# Mutating a minibinder against an SMI1/KNR4 family protein

The target is a bacterial SMI1/KNR4 family protein.

Target sequence: MLGGFNPIKYGDLPIEKLYCDLVESFGELRNMVPFAYDDGGDSFLLSLKSDDSLGKVFIFLMDDKEIELVSDLFSEFIKELFS

Starting binder: SLFLLMMFDFFAKNMLPKDLKKELMKFIDDFKSKHLKNGRVDSKAFKSFMEFIYNKYKDKKDEDEQMVGRLSKILIDAA

Backbone model:
């Protein structure tokens, strides 16, 4: 299901700048933290918003410019992937 | 928990106003100097660091400071 899950290598300035630019272009991504991407380049994000999305994991679908819920809880999502 | 530390580092550098970024980077750099060894971070030390950050920011009223608290809490649960 998550074939092609690629954790962000933090410290990679081109990738980090890409996510910052994406937030500027798509305000809904504001206050969401990128932590991974798939083979198609779609981004996995953790919500830090002060609404019902807090702590949930989303994916930003670049082709559709849509955000889709992936998991209700980041801590469980990460433990399953790195365990 | 190197990944989670680097995720928090990215958040502080790129998603916060200058004054808050500077404050957090001092805490992060101090933690790295003491606990980042050979590309490894002790999970108990990282969890304690996140608890310190959470307690410092959990009662703040500014939205950016509240996000610091929210992320630190989430990372405690993930660590």
């Amino acid at each position: 299901m998550l074939g092609g899950f690629n954790p962000i290598k933090y410290g990679d300035l081109p990738i980090e700048k890409l996510y910052c630019d994406l937030v500027e272009s798509f305000g809904e991504l504001r206050n969401m933290v990128p932590f991974a991407y798939d083979d198609g380049g779609d981004s996995f994000l953790l919500s830090l918003k002060s609404d019902d999305s807090l702590g949930k994991v989303f994916i930003f679908l670049m082709d559709d410019k849509e955000i889709e819920l992936v998991s209700d809880l980041f801590s469980e999502f990460i433990k399953e992937l790195f365990s | 928990s190197l990944f989670l530390l680097m995720m928090f580092d990215f958040f502080a550098k790129n998603m916060l106003p200058k004054d808050l970024k500077k404050e957090l980077m001092k805490f992060i750099d101090d933690f790295k100097s003491k606990h980042l060894k050979n590309g490894r971070v002790d999970s108990k030390a990282f969890k304690s660091f996140m608890e310190f950050i959470y307690n410092k920011y959990k009662d703040k009223k500014d939205e950016d400071e509240q996000m610091v608290g929210r992320l630190s809490k989430i990372l405690i649960d993930a660590a």

All structures and binding effects described here were computed, not measured.

Round 1. F3→Y/F11→Q/R70→K/D77→N changed both interface helices of the binder. F3 had packed against target F35 and F82, F11 against L48, and D77 had grazed S75. R70 had hydrogen-bonded to the target's L48 backbone and lain against S50 and L54. Modeling suggested a large loss of affinity, so the starting design remained the current lead. No reliable pose emerged, but making two hydrophobic contacts more polar may have been costly.

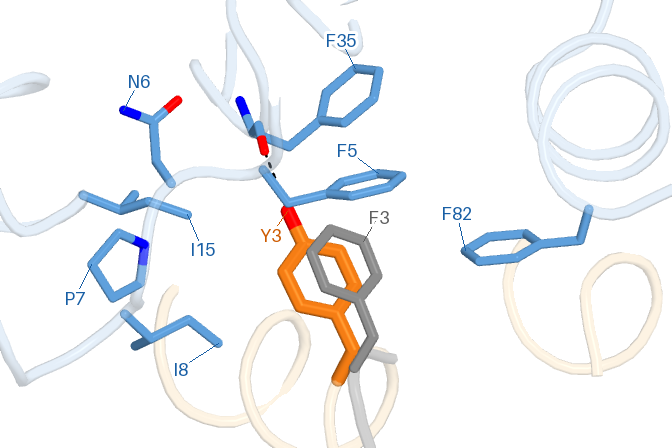
F3→Y, with the old side chain gray, the new one orange, and target residues including F35 and F82 blue. Here and below, any dashes link polar atoms that lie close in one sampled model; the discussion ignores those that don't recur across predictions.

Round 2. F3→D/F11→Y/R70→L/D77→A replaced the same residues, including the phenylalanines resting on target F35, F82 and L48. Swapping these in was predicted to leave a far weaker binder, and they were dropped. The complex could not be modeled confidently, though burying aspartate among aromatic rings was a plausible penalty.

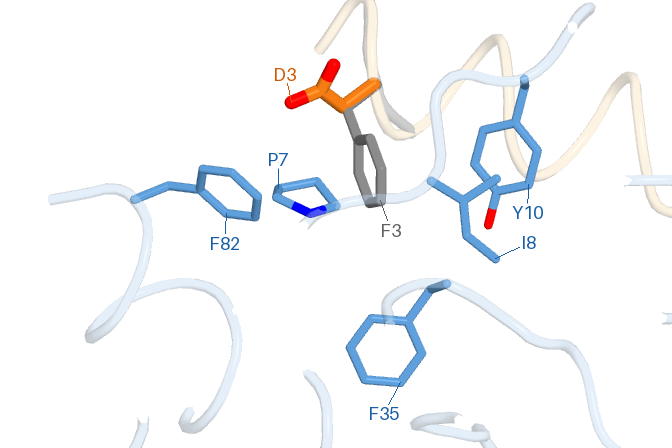
F3→D, overlaid on the earlier pose, near target F35 and F82.

Round 3. M7→Q/A78→N altered a methionine spanning target V33, F35, L46 and F74, and an alanine against target F74 and S75. The pair made predicted binding weaker and was set aside. N78 kept the alanine's partners, but Q7 retained only F35, where its amide probably suited the hydrophobic surface poorly.

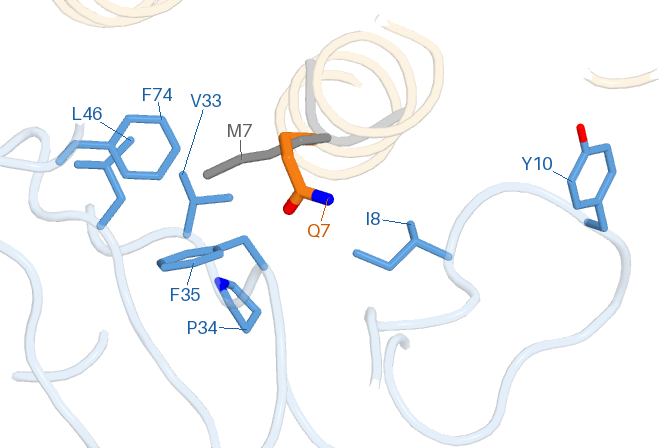
M7→Q with target V33, F35, L46 and F74.

Round 4. L4→V/M7→Q/E63→L/M67→A again replaced M7, along with L4, which lay on target F74, E63, which brushed target N31 and S50, and M67, which met N31 and L48. The variant was expected to bind much less tightly than the current lead and was discarded. Its placement was uncertain; shortening L4 and M67 may have removed useful packing.

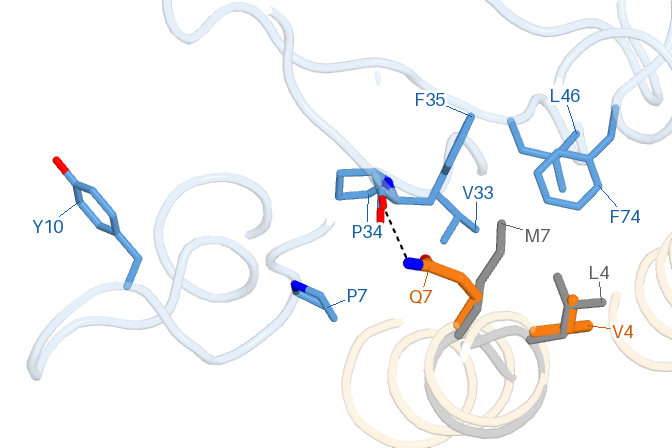
M7→Q and L4→V near target V33, F35 and F74.

Round 5. F3→V/F10→L/I74→V/A78→L resized hydrophobic residues. The binder's F3 had touched target F35 and F82, F10 target P34, I74 target L46 and F74, and A78 target F74 and S75. Once these were introduced, the binder became far weaker in the model, and the lead stood. No dependable pose explained this, but staying hydrophobic was apparently not enough.

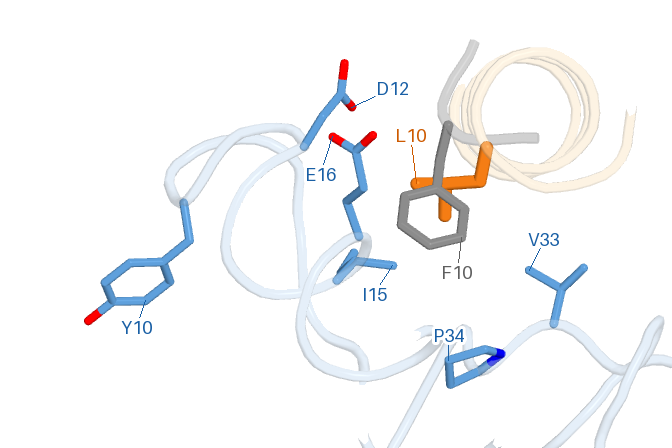
F10→L near target Y10, V33 and P34.

Round 6. F3→Y/M15→W/E63→S/R70→F revisited F3, E63 and R70 and changed the loop residue M15, which had rested on target N31 and V33. There was reason to expect much weaker binding, so none was kept. Without a credible pose, crowding by the larger rings was only a possible explanation.

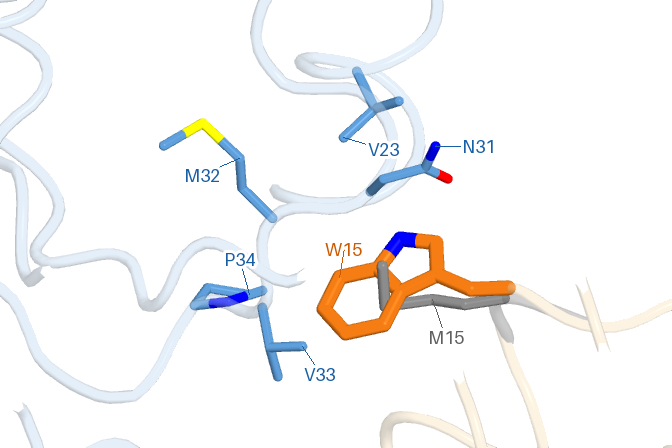
M15→W, overlaid on the earlier pose, near target N31, M32 and V33.

Round 7. F3→L/M6→E/M15→K/A78→G replaced F3, M15 and A78, all packed against the target, and M6, which only skimmed target Y10. Modeling suggested that the binder lost affinity, and the lead was unchanged. E6 settled on target Y10, while K15 met target Y19 and hydrogen-bonded to the R30 backbone. However, L3 and G78 made only glancing contact and binder M67 left target L48, losses that probably outweighed the gains.

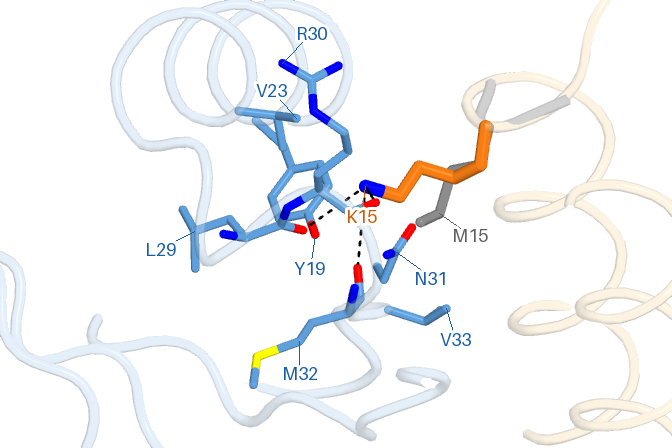
M15→K with target Y19, R30, N31 and V33.

Round 8. F3→Y/E63→D/L71→V/L75→V added a hydroxyl to F3 and shortened the other residues. L71 had packed on target L48, whereas E63 and L75 had scarcely reached the target. These swaps were predicted to leave a much weaker binder and were not retained. Y3 hydrogen-bonded to the target's F35 backbone and met F5 and I8, but left F82. V71 kept L48, while D63 and V75 had no steady partner. Binder M7, F10 and M67 lost target V33, P34 and N31, respectively, suggesting a shifted fit that the new contacts could not offset.

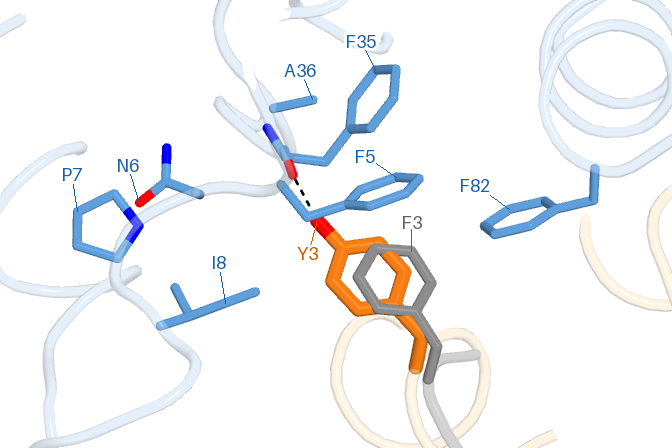
F3→Y with target F5, I8, F35 and F82.

Round 9. M6→N/M7→S/M15→T/R70→N replaced the methionines near target Y10, F35 and V33, and the arginine bonded to the target's L48 backbone. The set made computed binding weaker and was dropped. N6 met target I8, and N70 kept the backbone bond while adding one to target S50. S7 and T15 hardly reached the target, so lost hydrophobic packing may have masked any benefit.

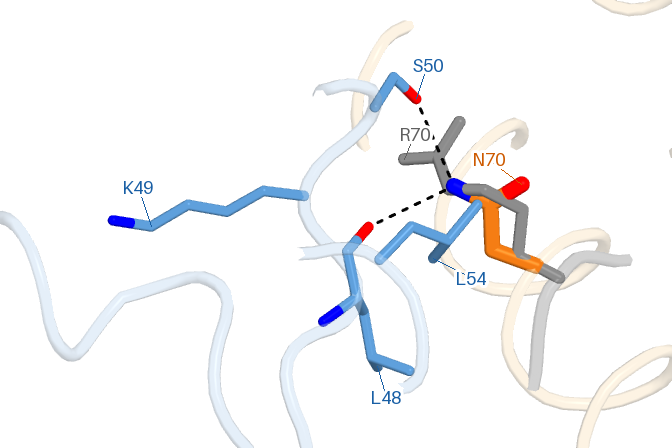
R70→N with target L48, K49, S50 and L54.

Round 10. M7→T/F10→L shrank the residues covering the target's V33–F35 stretch. The variant was expected to bind about as well as the current lead, which stayed in place. T7 only brushed target V33 and F35, while L10 kept target P34 and added Y10. Either methionine's long reach was dispensable or leucine compensated.

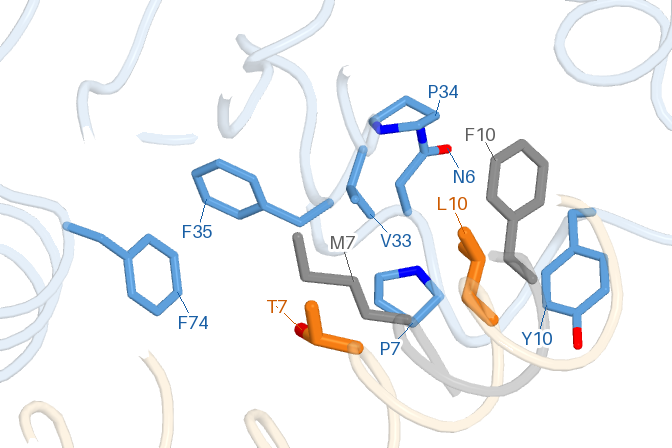
F10→L and M7→T near target Y10, V33, P34 and F35.

Round 11. M7→R/M67→E/R70→K/D77→Q altered the methionines on target F35 and L48, the arginine beside target S50, and the aspartate grazing S75. With these introduced, the modeled binder became far weaker, and they were abandoned. No trustworthy pose resulted; charges on hydrophobic surface were a likely liability, since burying them means stripping away water.

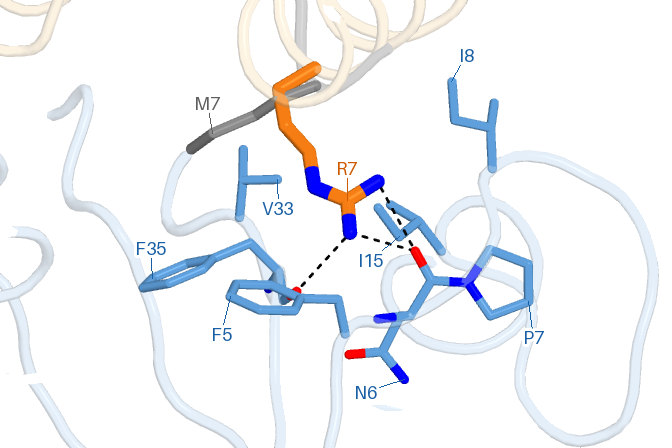
M7→R near target I8, V33 and F35.

Round 12. F3→L/L75→D changed the ring on target F35 and F82 and a leucine that just reached target F74. There was reason to expect much weaker binding, and the lead held. The pose was unresolved. Losing the ring may have mattered, or aspartate may have disturbed the binder's own helix packing.

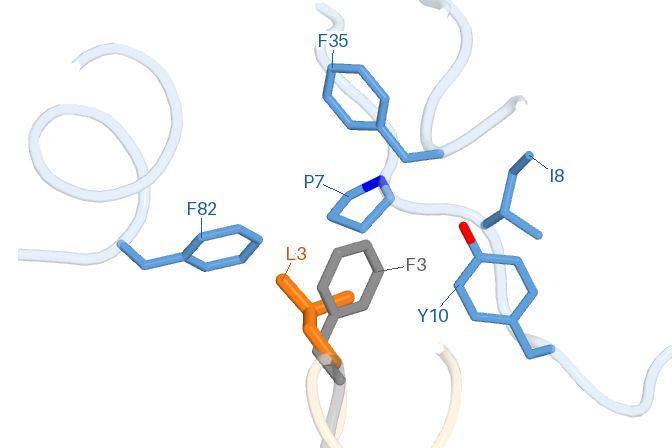
F3→L, overlaid on the earlier pose, near target F35 and F82.

Round 13. F3→V/M7→T/D77→H/A78→H replaced the pair sharing target F35 and the pair beside target S75. Modeling suggested a loss of affinity, so the mutations were left behind. T7 packed against target V33 and F35, but V3 and H78 made only faint contact and H77 nothing steady. Valine was probably too short to stand in for phenylalanine.

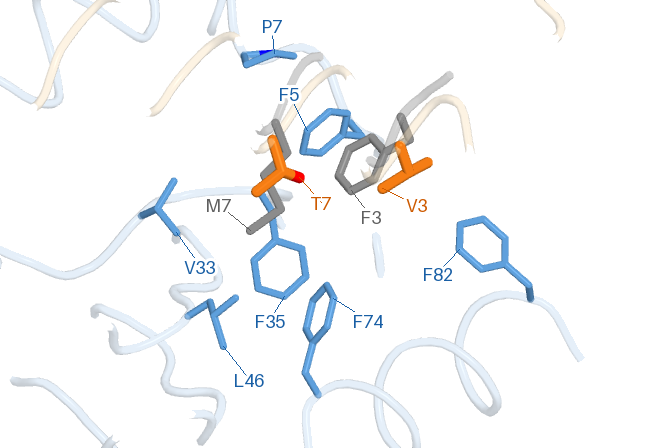
M7→T and F3→V with target V33, F35 and F82.

Round 14. F3→L/F10→L/E63→Y/R70→L altered the rings on target F35 and P34, the glutamate near target N31, and the arginine bonded to the L48 backbone. Swapping these in was predicted to weaken the binder greatly, and the lead remained. No convincing pose was found, though leucine's side chain could not have supplied arginine's hydrogen bond.

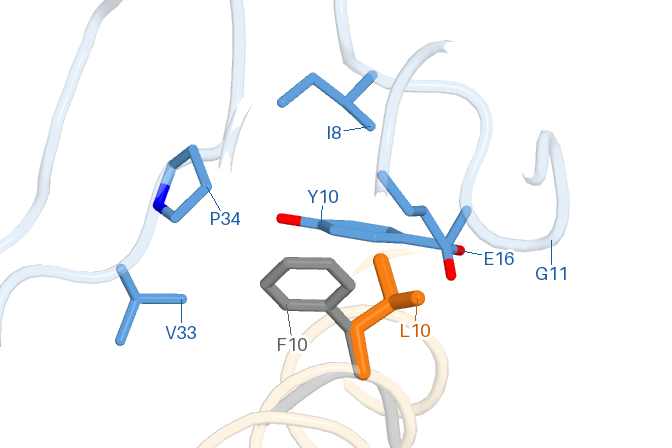
F10→L, overlaid on the earlier pose, near target Y10, E16 and P34.

Round 15. M7→V/A78→Q changed the positions from round 3, both of which had touched target F74. The pair made predicted binding about the same and was not adopted. V7 kept only target F35 and binder F3 lost target F82, but Q78 added target I78 and binder F10 gained target Y19. The gains and losses may have balanced.

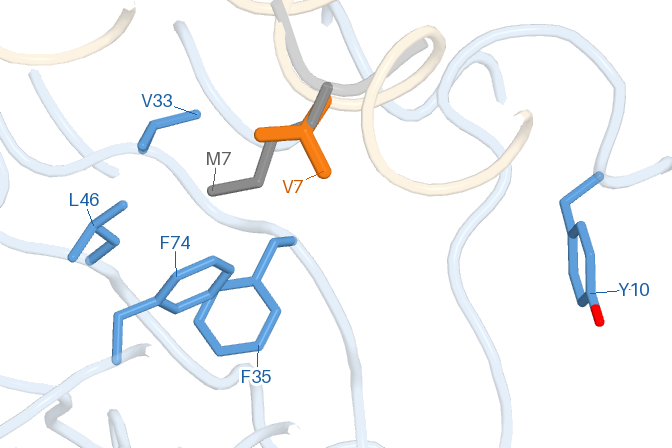
M7→V with target V33, F35, L46 and F74.

Round 16. L4→F/M7→I replaced a leucine on target F74 and the methionine spanning target V33, F35, L46 and F74. The variant was expected to bind more tightly and became the current lead. F4 covered target F74 and I78, I7 rested on F35, and binder F10 gained target Y19. The larger ring plausibly extended the hydrophobic contact while isoleucine kept its site nonpolar, although neither mutation was tested alone.

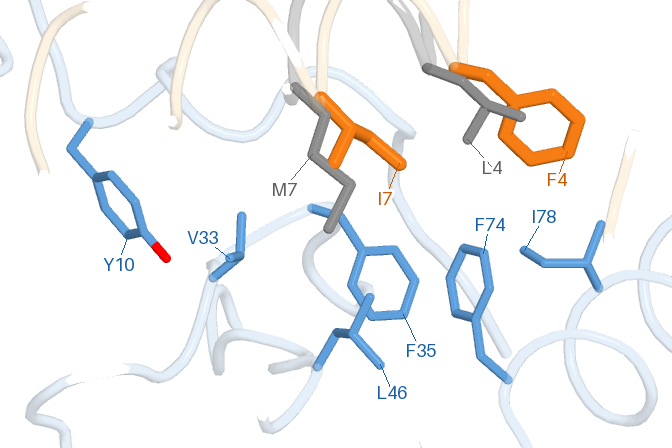
M7→I and L4→F with target F35, F74 and I78.

Round 17. M6→N/D29→N/S33→K/R70→N was made on that new lead. Binder M6 had grazed target N6, D29 and S33 had no steady target partner, and R70 had bonded to the target's L48 backbone. Once these were introduced, the binder became tighter in the model and took over as lead. N29 and K33 stayed clear of the target, binder N6 met target I8, and N70 again bonded to both the L48 backbone and S50. Binder E63 gained a salt bridge to target R30 and a hydrogen bond to N31, and I7 added target V33, though F3 left F35 and M15 left N31. Both M6→N and R70→N had appeared in round 9, so any benefit may have required hydrophobic residues at binder positions 7 and 15.

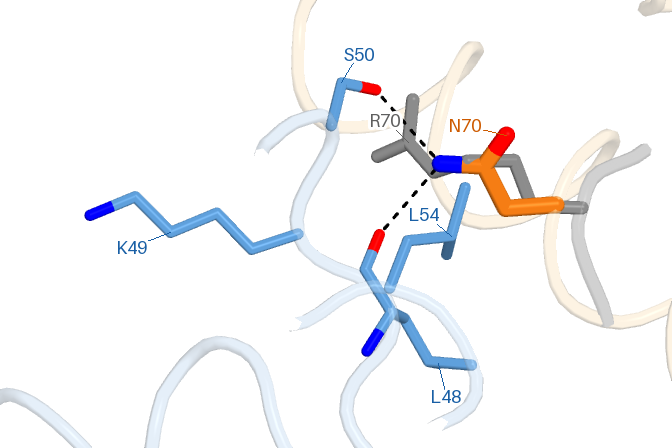
R70→N beside target L48, S50 and L54.

The best design carried L4→F/M6→N/M7→I/D29→N/S33→K/R70→N and was predicted to bind far better than the start, with a confidently modeled interface.

Final binder: SLFFLNIFDFFAKNMLPKDLKKELMKFINDFKKKHLKNGRVDSKAFKSFMEFIYNKYKDKKDEDEQMVGNLSKILIDAA

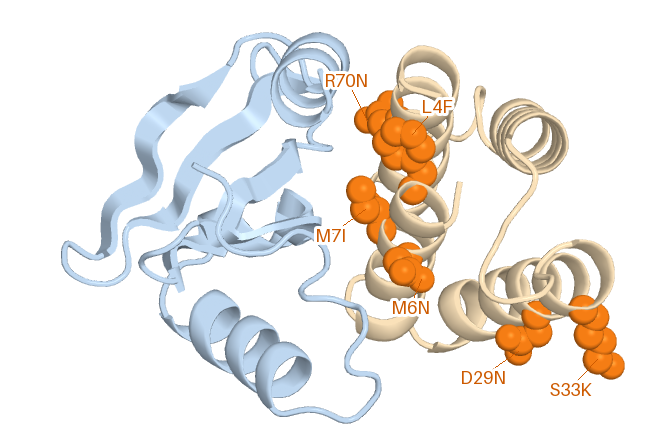
The final complex, with the target pale blue, the binder pale orange and the mutated side chains as orange spheres.

The predictions favored a hydrophobic core with a polar rim. Aromatic binder residues F3 and F4 covered target F5, F74, I78 and F82, while I7, F10 and M15 covered Y19 and the V33–F35 stretch. Binder F11, M67 and L71 surrounded target L48, and I74 and the small A78 sat against target F74. At the rim, the favored design offered acidic E63 and D64 to target R30, and the short amide of N70 to target S50 and the L48 backbone.

The predictions argued against replacing binder F3, placing glutamine, serine or arginine at position 7, or making position 70 hydrophobic. Every such variant fared worse, but each carried other mutations, so these remain trends rather than isolated effects.